# Mutating a minibinder against a Vallitalea sigma factor

The target is an RNA polymerase sigma factor from Vallitalea.

Target sequence: MQTDEKLIKNIISGDEEALNLLVKKYYNLVYGFVYRKMGDYHKSYDITQEIFIKVIKSIKKYKHKKNFINWLLKIAVNHCNDYYRSSKNKEDVSIDNFYDITSSSNPYEEVLNKTDSEIIRKLVLSLPDYQRDVIILRFYNDLKFKEIAFITKSSESTAKSRYRQGINRLKLLIKEEEHFE

Starting binder sequence: DVYDIVLEAFLKLEDHGVPPHDIKFVLKLLVEFDPGDGAREIIERVLSAAKKRGRDDLAERVTEVASRILR

In silico complex, binder last:
């Protein structure tokens, strides 16, 4: 049995199999977060790859006592936020040929259909960005507000406030649109 | 009122099996929408409602997810 700490030690030593195991272990966690935050299948694949490249380049900076999942999600949040801020200036989206989504079995699309319903995904995407982050981290990653504060670079009180705002927003959206019929 | 809207919509979910994350999301919403009741009471209400509608499949899935929420 390999802990994250053992995998990370081996990765730092140049062990490519340890790297593959870490990526396999956490791919769905990162992809799920990116997809829920960004909402775009094609960009989510690219952004997830970029996040893992950043993780690998930064792996030596990981402190042993930190929860690796929180470290990983902090990099993911920061990268997604940087992507938003520069997306209007970025033209270098080398997206593979667009097909009709229905024309081929996309393994990531099948995973998404098994994990989130379209109604819930649309509700989450309708939240303002800071509220969306806290809702995703709280609901899907089961994080405590202290951990969410670390990941989002906010205070615990701010994370709690954003959560309450997000819950209230969801309440209004559900009242106004019967999404669950 | 919003609680009832969410619960009714949840109980109408049919087809392909209920995705685990959808169950978790809905249960957490219901807990947040009823400030007076704890998670255990909300979950028991959901189970009772599912059973009354003949949704033993849904009740089983809720029970499985609930053990992770209540830990």
């Amino acid at each position: 049995m390999q802990t994250d700490e053992k995998l990370i030690k081996n990765i730092i030593s140049g062990d490519e199999e340890a790297l593959n195991l870490l990526v396999k272990k956490y791919y769905n966690l990162v992809y799920g977060f990116v997809y829920r935050k960004m909402g775009d299948y094609h960009k989510s694949y690219d952004i997830t790859q970029e996040i893992f490249i950043k993780v690998i380049k930064s792996i030596k900076k990981y402190k042993h006592k930190k929860n690796f999942i929180n470290w990983l999600l902090k990099i993911a949040v920061n990268h997604c936020n940087d992507y938003y801020r520069s997306s209007k200036n970025k033209e270098d989206v080398s997206i593979d040929n667009f097909y009709d989504i229905t024309s081929s079995s996309n393994p990531y699309e099948e995973v998404l259909n098994k994990t989130d319903s379209e109604i819930i995904r649309k509700l989450v995407l309708s939240l303002p960005d800071y509220q969306r982050d806290v809702i995703i981290l709280r609901f899907y990653n089961d994080l405590k507000f202290k951990e969410i504060a670390f990941i989002t670079k906010s205070s615990e009180s701010t994370a709690k406030s954003r959560y309450r705002q997000g819950i209230n927003r969801l309440k209004l959206l559900i009242k106004e649109e019967e999404h669950f019929e | 009122d919003v609680y009832d809207i969410v619960l009714e919509a949840f109980l109408k979910l049919e087809d392909h099996g209920v995705p685990p994350h959808d169950i978790k999301f809905v249960l957490k919403l219901l807990v947040e929408f009823d400030p007076g009741d704890g998670a255990r009471e909300i979950i028991e209400r959901v189970l009772s409602a599912a059973k009354k509608r003949g949704r033993d499949d849904l009740a089983e899935r809720v029970t499985e997810v609930a053990s992770r929420i209540l830990r």

All structures and changes in binding described here are computed predictions, not measurements.

## His21Ser

Predicted affinity rises with His21Ser. In the binder's second helix, His21 rests against the target's Thr115 and Tyr140. Serine gives up Thr115, keeps Tyr140 and adds a hydrogen bond to Asp116 in a target loop. A small hydroxyl probably suits this acidic neighbour better than a bulky ring does. This variant becomes the parent sequence.

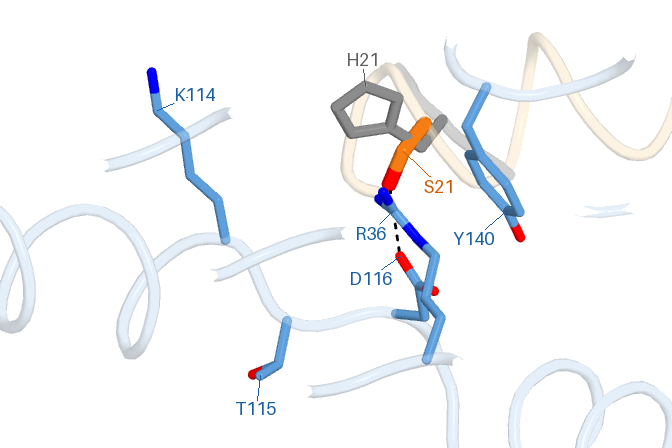
His21Ser, with the old side chain in gray, the new one in orange, and target residues including Thr115, Asp116 and Tyr140 in blue. The close-ups each come from a single predicted structure, whose polar contacts are dashed; a bond that most other predictions lack is treated as absent in the text.

## Pro19Tyr + Ser21Phe + Asp22Ser + Lys24Trp

The predicted effect of Pro19Tyr + Ser21Phe + Asp22Ser + Lys24Trp is strongly negative, and the binder can no longer be placed reliably. In the parent sequence, Ser21, Asp22 and Lys24 make polar contacts with the target's Asp116, Ser117 and Asp142, respectively. Removing those groups while crowding aromatic rings around the start of helix 2 is a plausible cause, though no single mutation can be blamed.

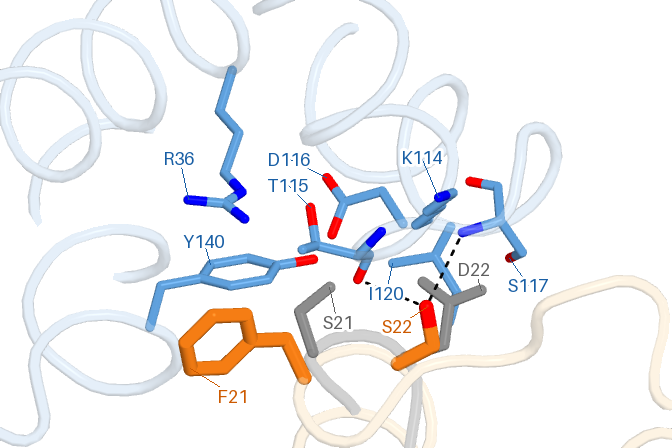
Asp22Ser and Ser21Phe beside the target's Asp116, Ser117, Ile120 and Tyr140.

## Val2Leu

Val2Leu lowers predicted affinity sharply. At the start of helix 1, valine sits against the target's Ile174 and Lys175. Leucine loses both contacts, instead hydrogen bonding through its backbone to target Glu178, and the binder's Val6 also leaves Ile174. The longer side chain seems to disturb how helix 1 lies on the target.

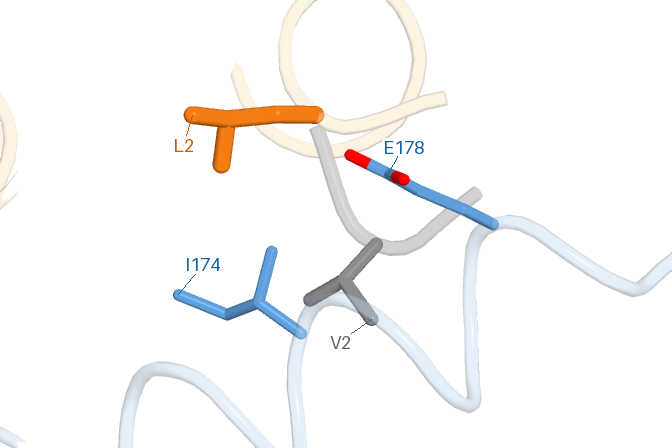
Val2Leu near the target's Ile174 and Glu178, with the old binder overlaid on the new pose.

## Asp22Lys

With Asp22Lys, predicted affinity falls steeply. The binder's Asp22 lies close to the target's Asp116, so reversing its charge might look attractive. But aspartate also hydrogen bonds to both the backbone and side chain of target Ser117. Lysine loses these bonds and forms no salt bridge with Asp116, although it still touches Ser117 and Ile120 and bonds to the backbone of target Glu181. The Ser117 bonds apparently outweigh any repulsion.

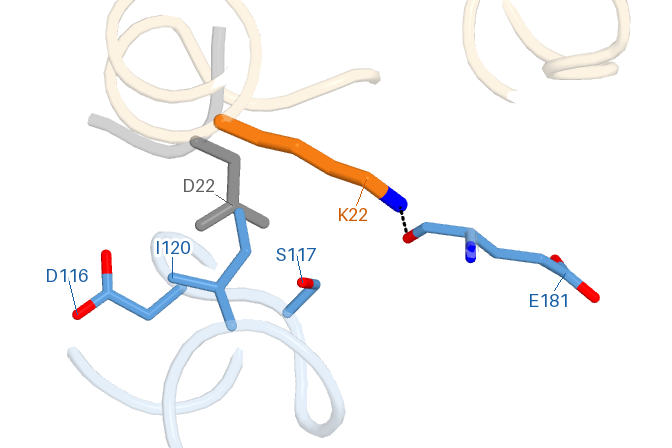
Asp22Lys with the target's Asp116, Ser117, Ile120 and Glu181.

## Pro19Asn + Lys24Arg + Lys28Arg + Leu47Ile

Pro19Asn + Lys24Arg + Lys28Arg + Leu47Ile has a large negative predicted effect. Both arginines keep the salt bridges to target Asp142 but lose the lysines' hydrogen bonds to the target backbone, and Arg28 approaches the like-charged target Arg138. Asn19 gains a bond to the backbone of target Thr115, while position 47 makes no lasting contact. The binder's Val2 and Val6 also come away from target Ile174. Conserving charge does not appear to be enough, though the individual effects cannot be separated.

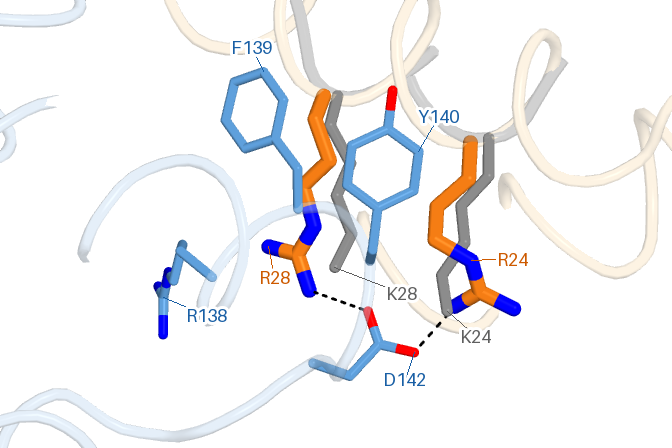
Lys28Arg and Lys24Arg facing the target's Arg138, Phe139, Tyr140 and Asp142.

## Ile5Tyr + Val6Thr + Asp22Thr + Lys28Met

Predicted affinity falls for Ile5Tyr + Val6Thr + Asp22Thr + Lys28Met. Tyr5 adds contacts with the target's Glu177 and Glu181, but Thr6 only grazes Ile174. Thr22 retains just the bond to the backbone of target Ser117, and uncharged Met28 lies against the target's Arg138 and Phe139 without lysine's hydrogen bonds or salt bridge. Together, these losses probably exceed whatever the tyrosine adds.

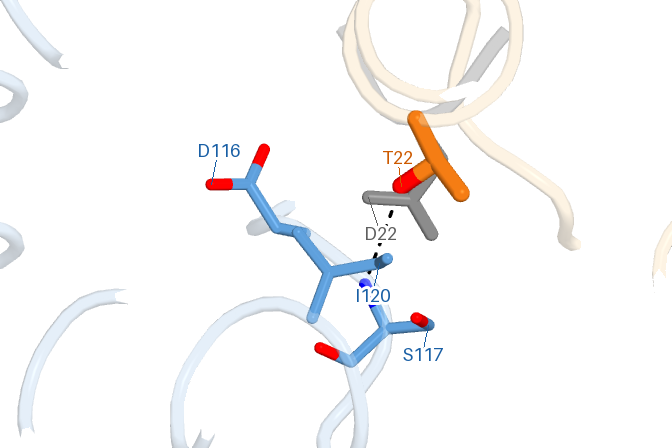
Asp22Thr next to the target's Asp116, Ser117 and Ile120.

## Asp1Ser + Val18Ile + Phe33Leu + Lys52Ala

The predicted effect of Asp1Ser + Val18Ile + Phe33Leu + Lys52Ala is positive. Of these binder positions, only 33, in helix 2, consistently touches the target. Phenylalanine there meets Ile167, Lys171 and Ile174, whereas leucine meets only Lys171. Elsewhere, the binder's Pro19 settles against target Asp116. The contacts do not clearly explain the gain, and no one mutation can take the credit. All four are carried into the parent sequence.

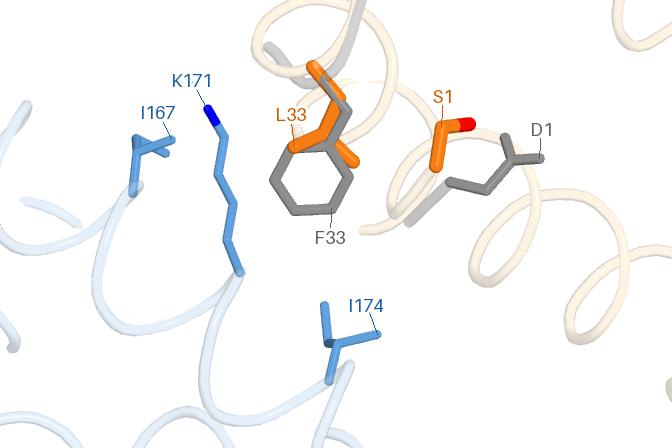
Phe33Leu and Asp1Ser, shown with the target's Ile167, Lys171 and Ile174.

## Asp22Gln + Phe25Tyr + Leu29Phe + Glu32Asp

Asp22Gln + Phe25Tyr + Leu29Phe + Glu32Asp brings a large fall in predicted affinity and leaves no trustworthy model of the complex. In the parent sequence, Phe25 nestles among the target's Ile120, Val124, Phe139 and Tyr140, a largely nonpolar site where an added hydroxyl may be costly. The other mutations alter side-chain length or bulk along the same face of helix 2, so any could contribute.

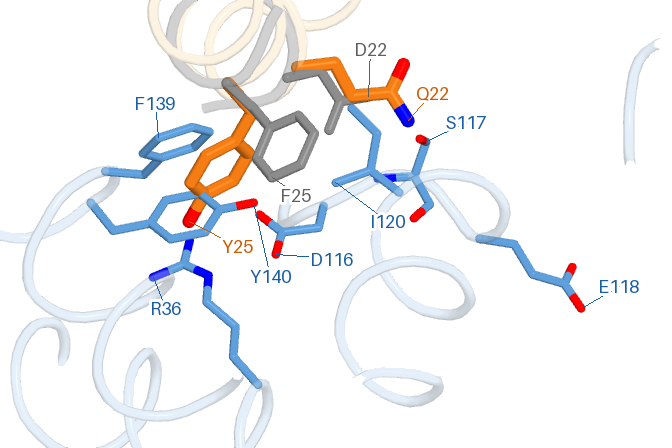
Phe25Tyr and Asp22Gln overlaid on the earlier pose, near the target's Ser117, Ile120, Phe139 and Tyr140.

## Ile5Tyr + Leu29Val + Glu32Phe + Leu33Ile

For Ile5Tyr + Leu29Val + Glu32Phe + Leu33Ile, the predicted effect is strongly negative, with the binder's placement uncertain. Phenylalanine cannot reproduce the hydrogen bond from binder Glu32 to target Tyr163. Valine and isoleucine also branch close to the backbone and generally favor helices less than leucine does. Either explanation remains tentative.

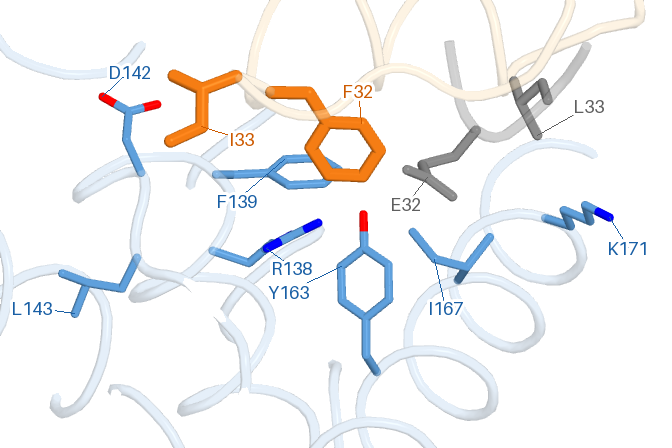
Glu32Phe and Leu33Ile overlaid on the earlier pose, near the target's Tyr163, Ile167 and Lys171.

## Glu8Arg

Glu8Arg leaves predicted affinity essentially unchanged. Glu8, in the binder's first helix, has no regular partner on the target, while arginine forms a salt bridge with target Glu181. That residue ends the chain, where mobility and exposure to water may make an ion pair worth little. The parent sequence keeps Glu8.

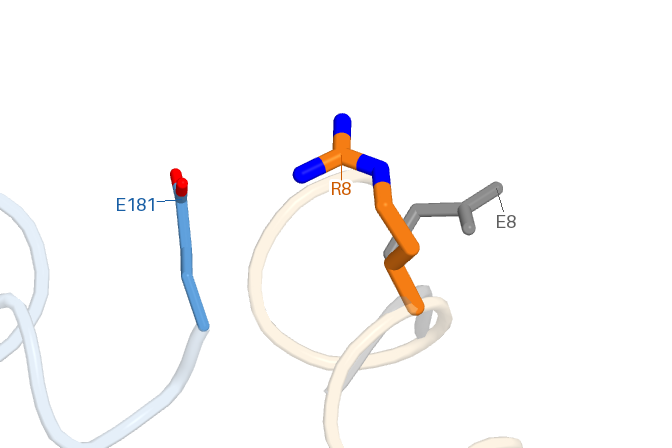
Glu8Arg and the target's Glu181.

## Leu29Trp

Predicted affinity falls a long way with Leu29Trp. Leucine in helix 2 leans on target Phe139, which tryptophan abandons for Leu123, Leu170 and Ile174. Other contacts shift too: the binder's Ser21 and Phe25 reach the target's Arg36 and Ile135, respectively, while binder Val2 loses Ile174. The large ring may compete with helix 1 for space, so new contacts need not mean a better fit.

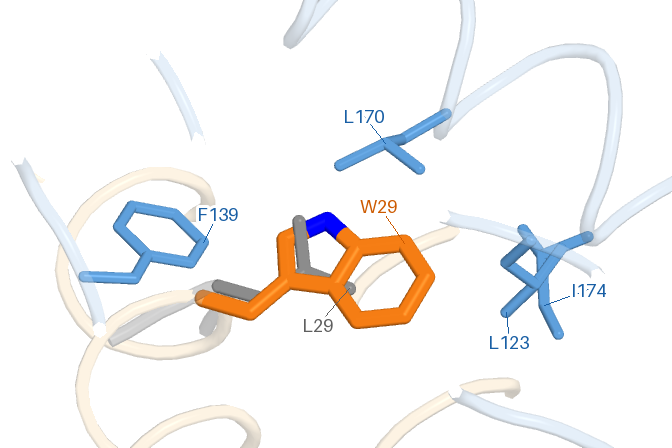
Leu29Trp among the target's Leu123, Phe139, Leu170 and Ile174.

## Ile5Phe + Val6Met + Ser21His + Lys28Asn

Ile5Phe + Val6Met + Ser21His + Lys28Asn has a strongly negative predicted effect. Phe5 and Met6 both stay on target Ile174. His21 trades serine's hydrogen bond to target Asp116 for one to target Arg36, and Asn28 still bonds to the target backbone but loses the Asp142 salt bridge. Histidine has already fared worse than serine at position 21, so it probably accounts for part of the drop.

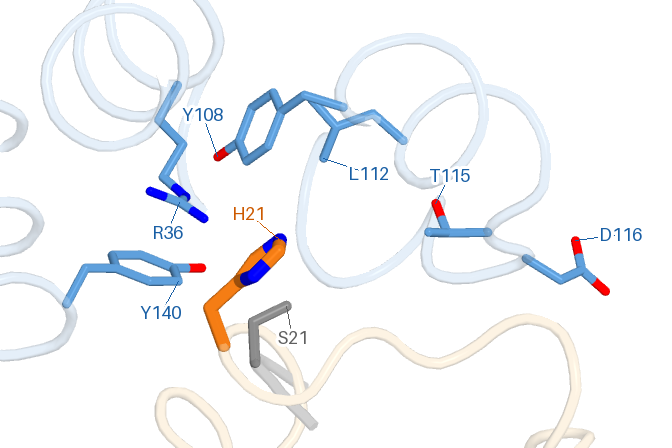
Ser21His with the target's Arg36, Asp116 and Tyr140.

## Ser21Tyr + Lys24Ser + Phe25Trp + Lys28Ala

With Ser21Tyr + Lys24Ser + Phe25Trp + Lys28Ala, predicted affinity falls sharply, and no dependable bound arrangement emerges. The variant removes both lysines that pair with target Asp142 and enlarges two side chains that adjoin target Tyr140. Lost attraction and crowding could both be involved.

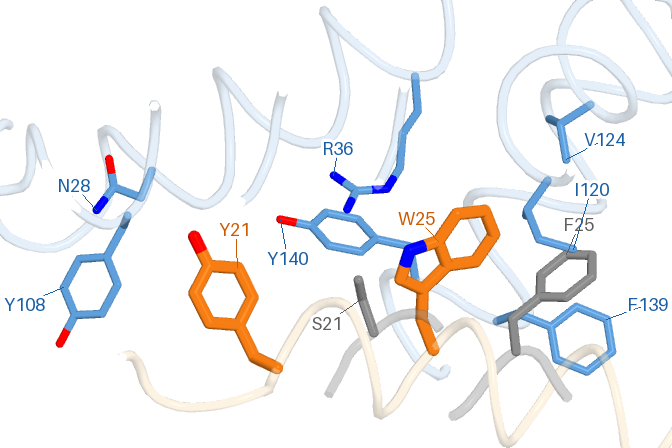
Phe25Trp and Ser21Tyr near the target's Ile120, Val124, Phe139 and Tyr140.

## Ile5Phe + Pro19Asn + Lys24Arg + Lys28Met

The predicted effect of Ile5Phe + Pro19Asn + Lys24Arg + Lys28Met is negative. Phe5 adds contact with target Glu177, but Asn19 only brushes the target's Thr115 and Asp116, where proline sits closely. Arg24 keeps its salt bridge to target Asp142 and shifts its hydrogen bond from the backbone of Tyr140 to that of Phe139. Met28 again forfeits lysine's polar contacts, a likely contributor that is not tested alone.

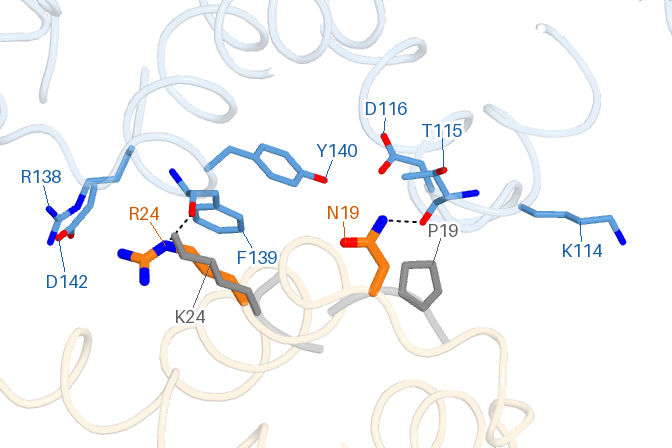
Lys24Arg and Pro19Asn alongside the target's Thr115, Asp116, Phe139, Tyr140 and Asp142.

## Glu32Trp

Glu32Trp causes a steep fall in predicted affinity, and the complex cannot be modelled with confidence. In helix 2, glutamate hydrogen bonds to target Tyr163 and lies against both it and Ile167. Tryptophan removes the carboxylate and adds considerable bulk, which suggests that this site prefers a slender hydrogen bond acceptor.

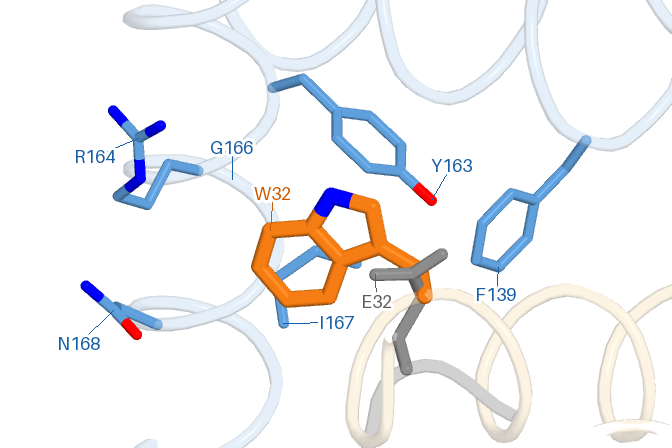
Glu32Trp overlaid on the earlier pose, beside the target's Phe139, Tyr163 and Ile167.

## Asp1Ser + Val18Ile + His21Ser + Phe33Leu + Lys52Ala

The best design overall carries these five mutations. Its predicted affinity is higher than the starting binder's, and its interface is modelled with confidence.

Final binder sequence: SVYDIVLEAFLKLEDHGIPPSDIKFVLKLLVELDPGDGAREIIERVLSAAKARGRDDLAERVTEVASRILR

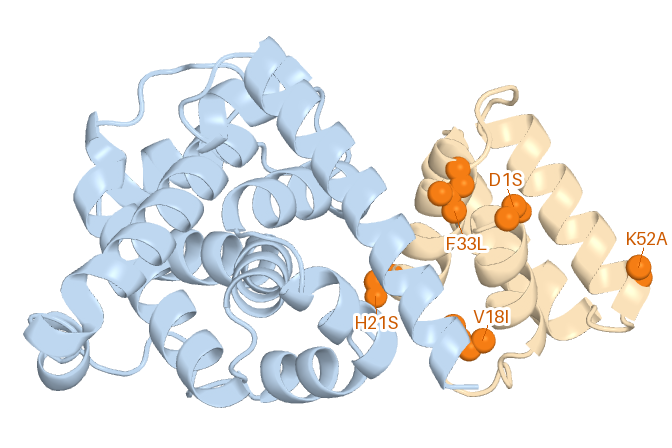
The final complex, with the target in pale blue, the binder in pale orange and side chains that differ from the start as orange spheres.

## What this target wants from a binder

The predictions favor a second helix with a nonpolar centre: Phe25 among the target's Ile120, Val124, Phe139 and Tyr140, and a moderately sized Leu29 on Phe139. In helix 1, compact Val2 joins Ile5 and Val6 in covering target Ile174. Leucine suffices at binder position 33.

Around that centre, they favor specific polar pairs: a small Ser21 with target Asp116, Asp22 with target Ser117, Glu32 with target Tyr163, and Lys24 and Lys28 with target Asp142 and the nearby backbone. Support for Phe25 and the lysines is less direct, since they change only alongside other residues.

The predictions argue against extra bulk at binder positions 2, 29 and 32, and against reversing the charge of Asp22, despite its acidic neighbour. A new salt bridge from position 8 offers no clear predicted benefit.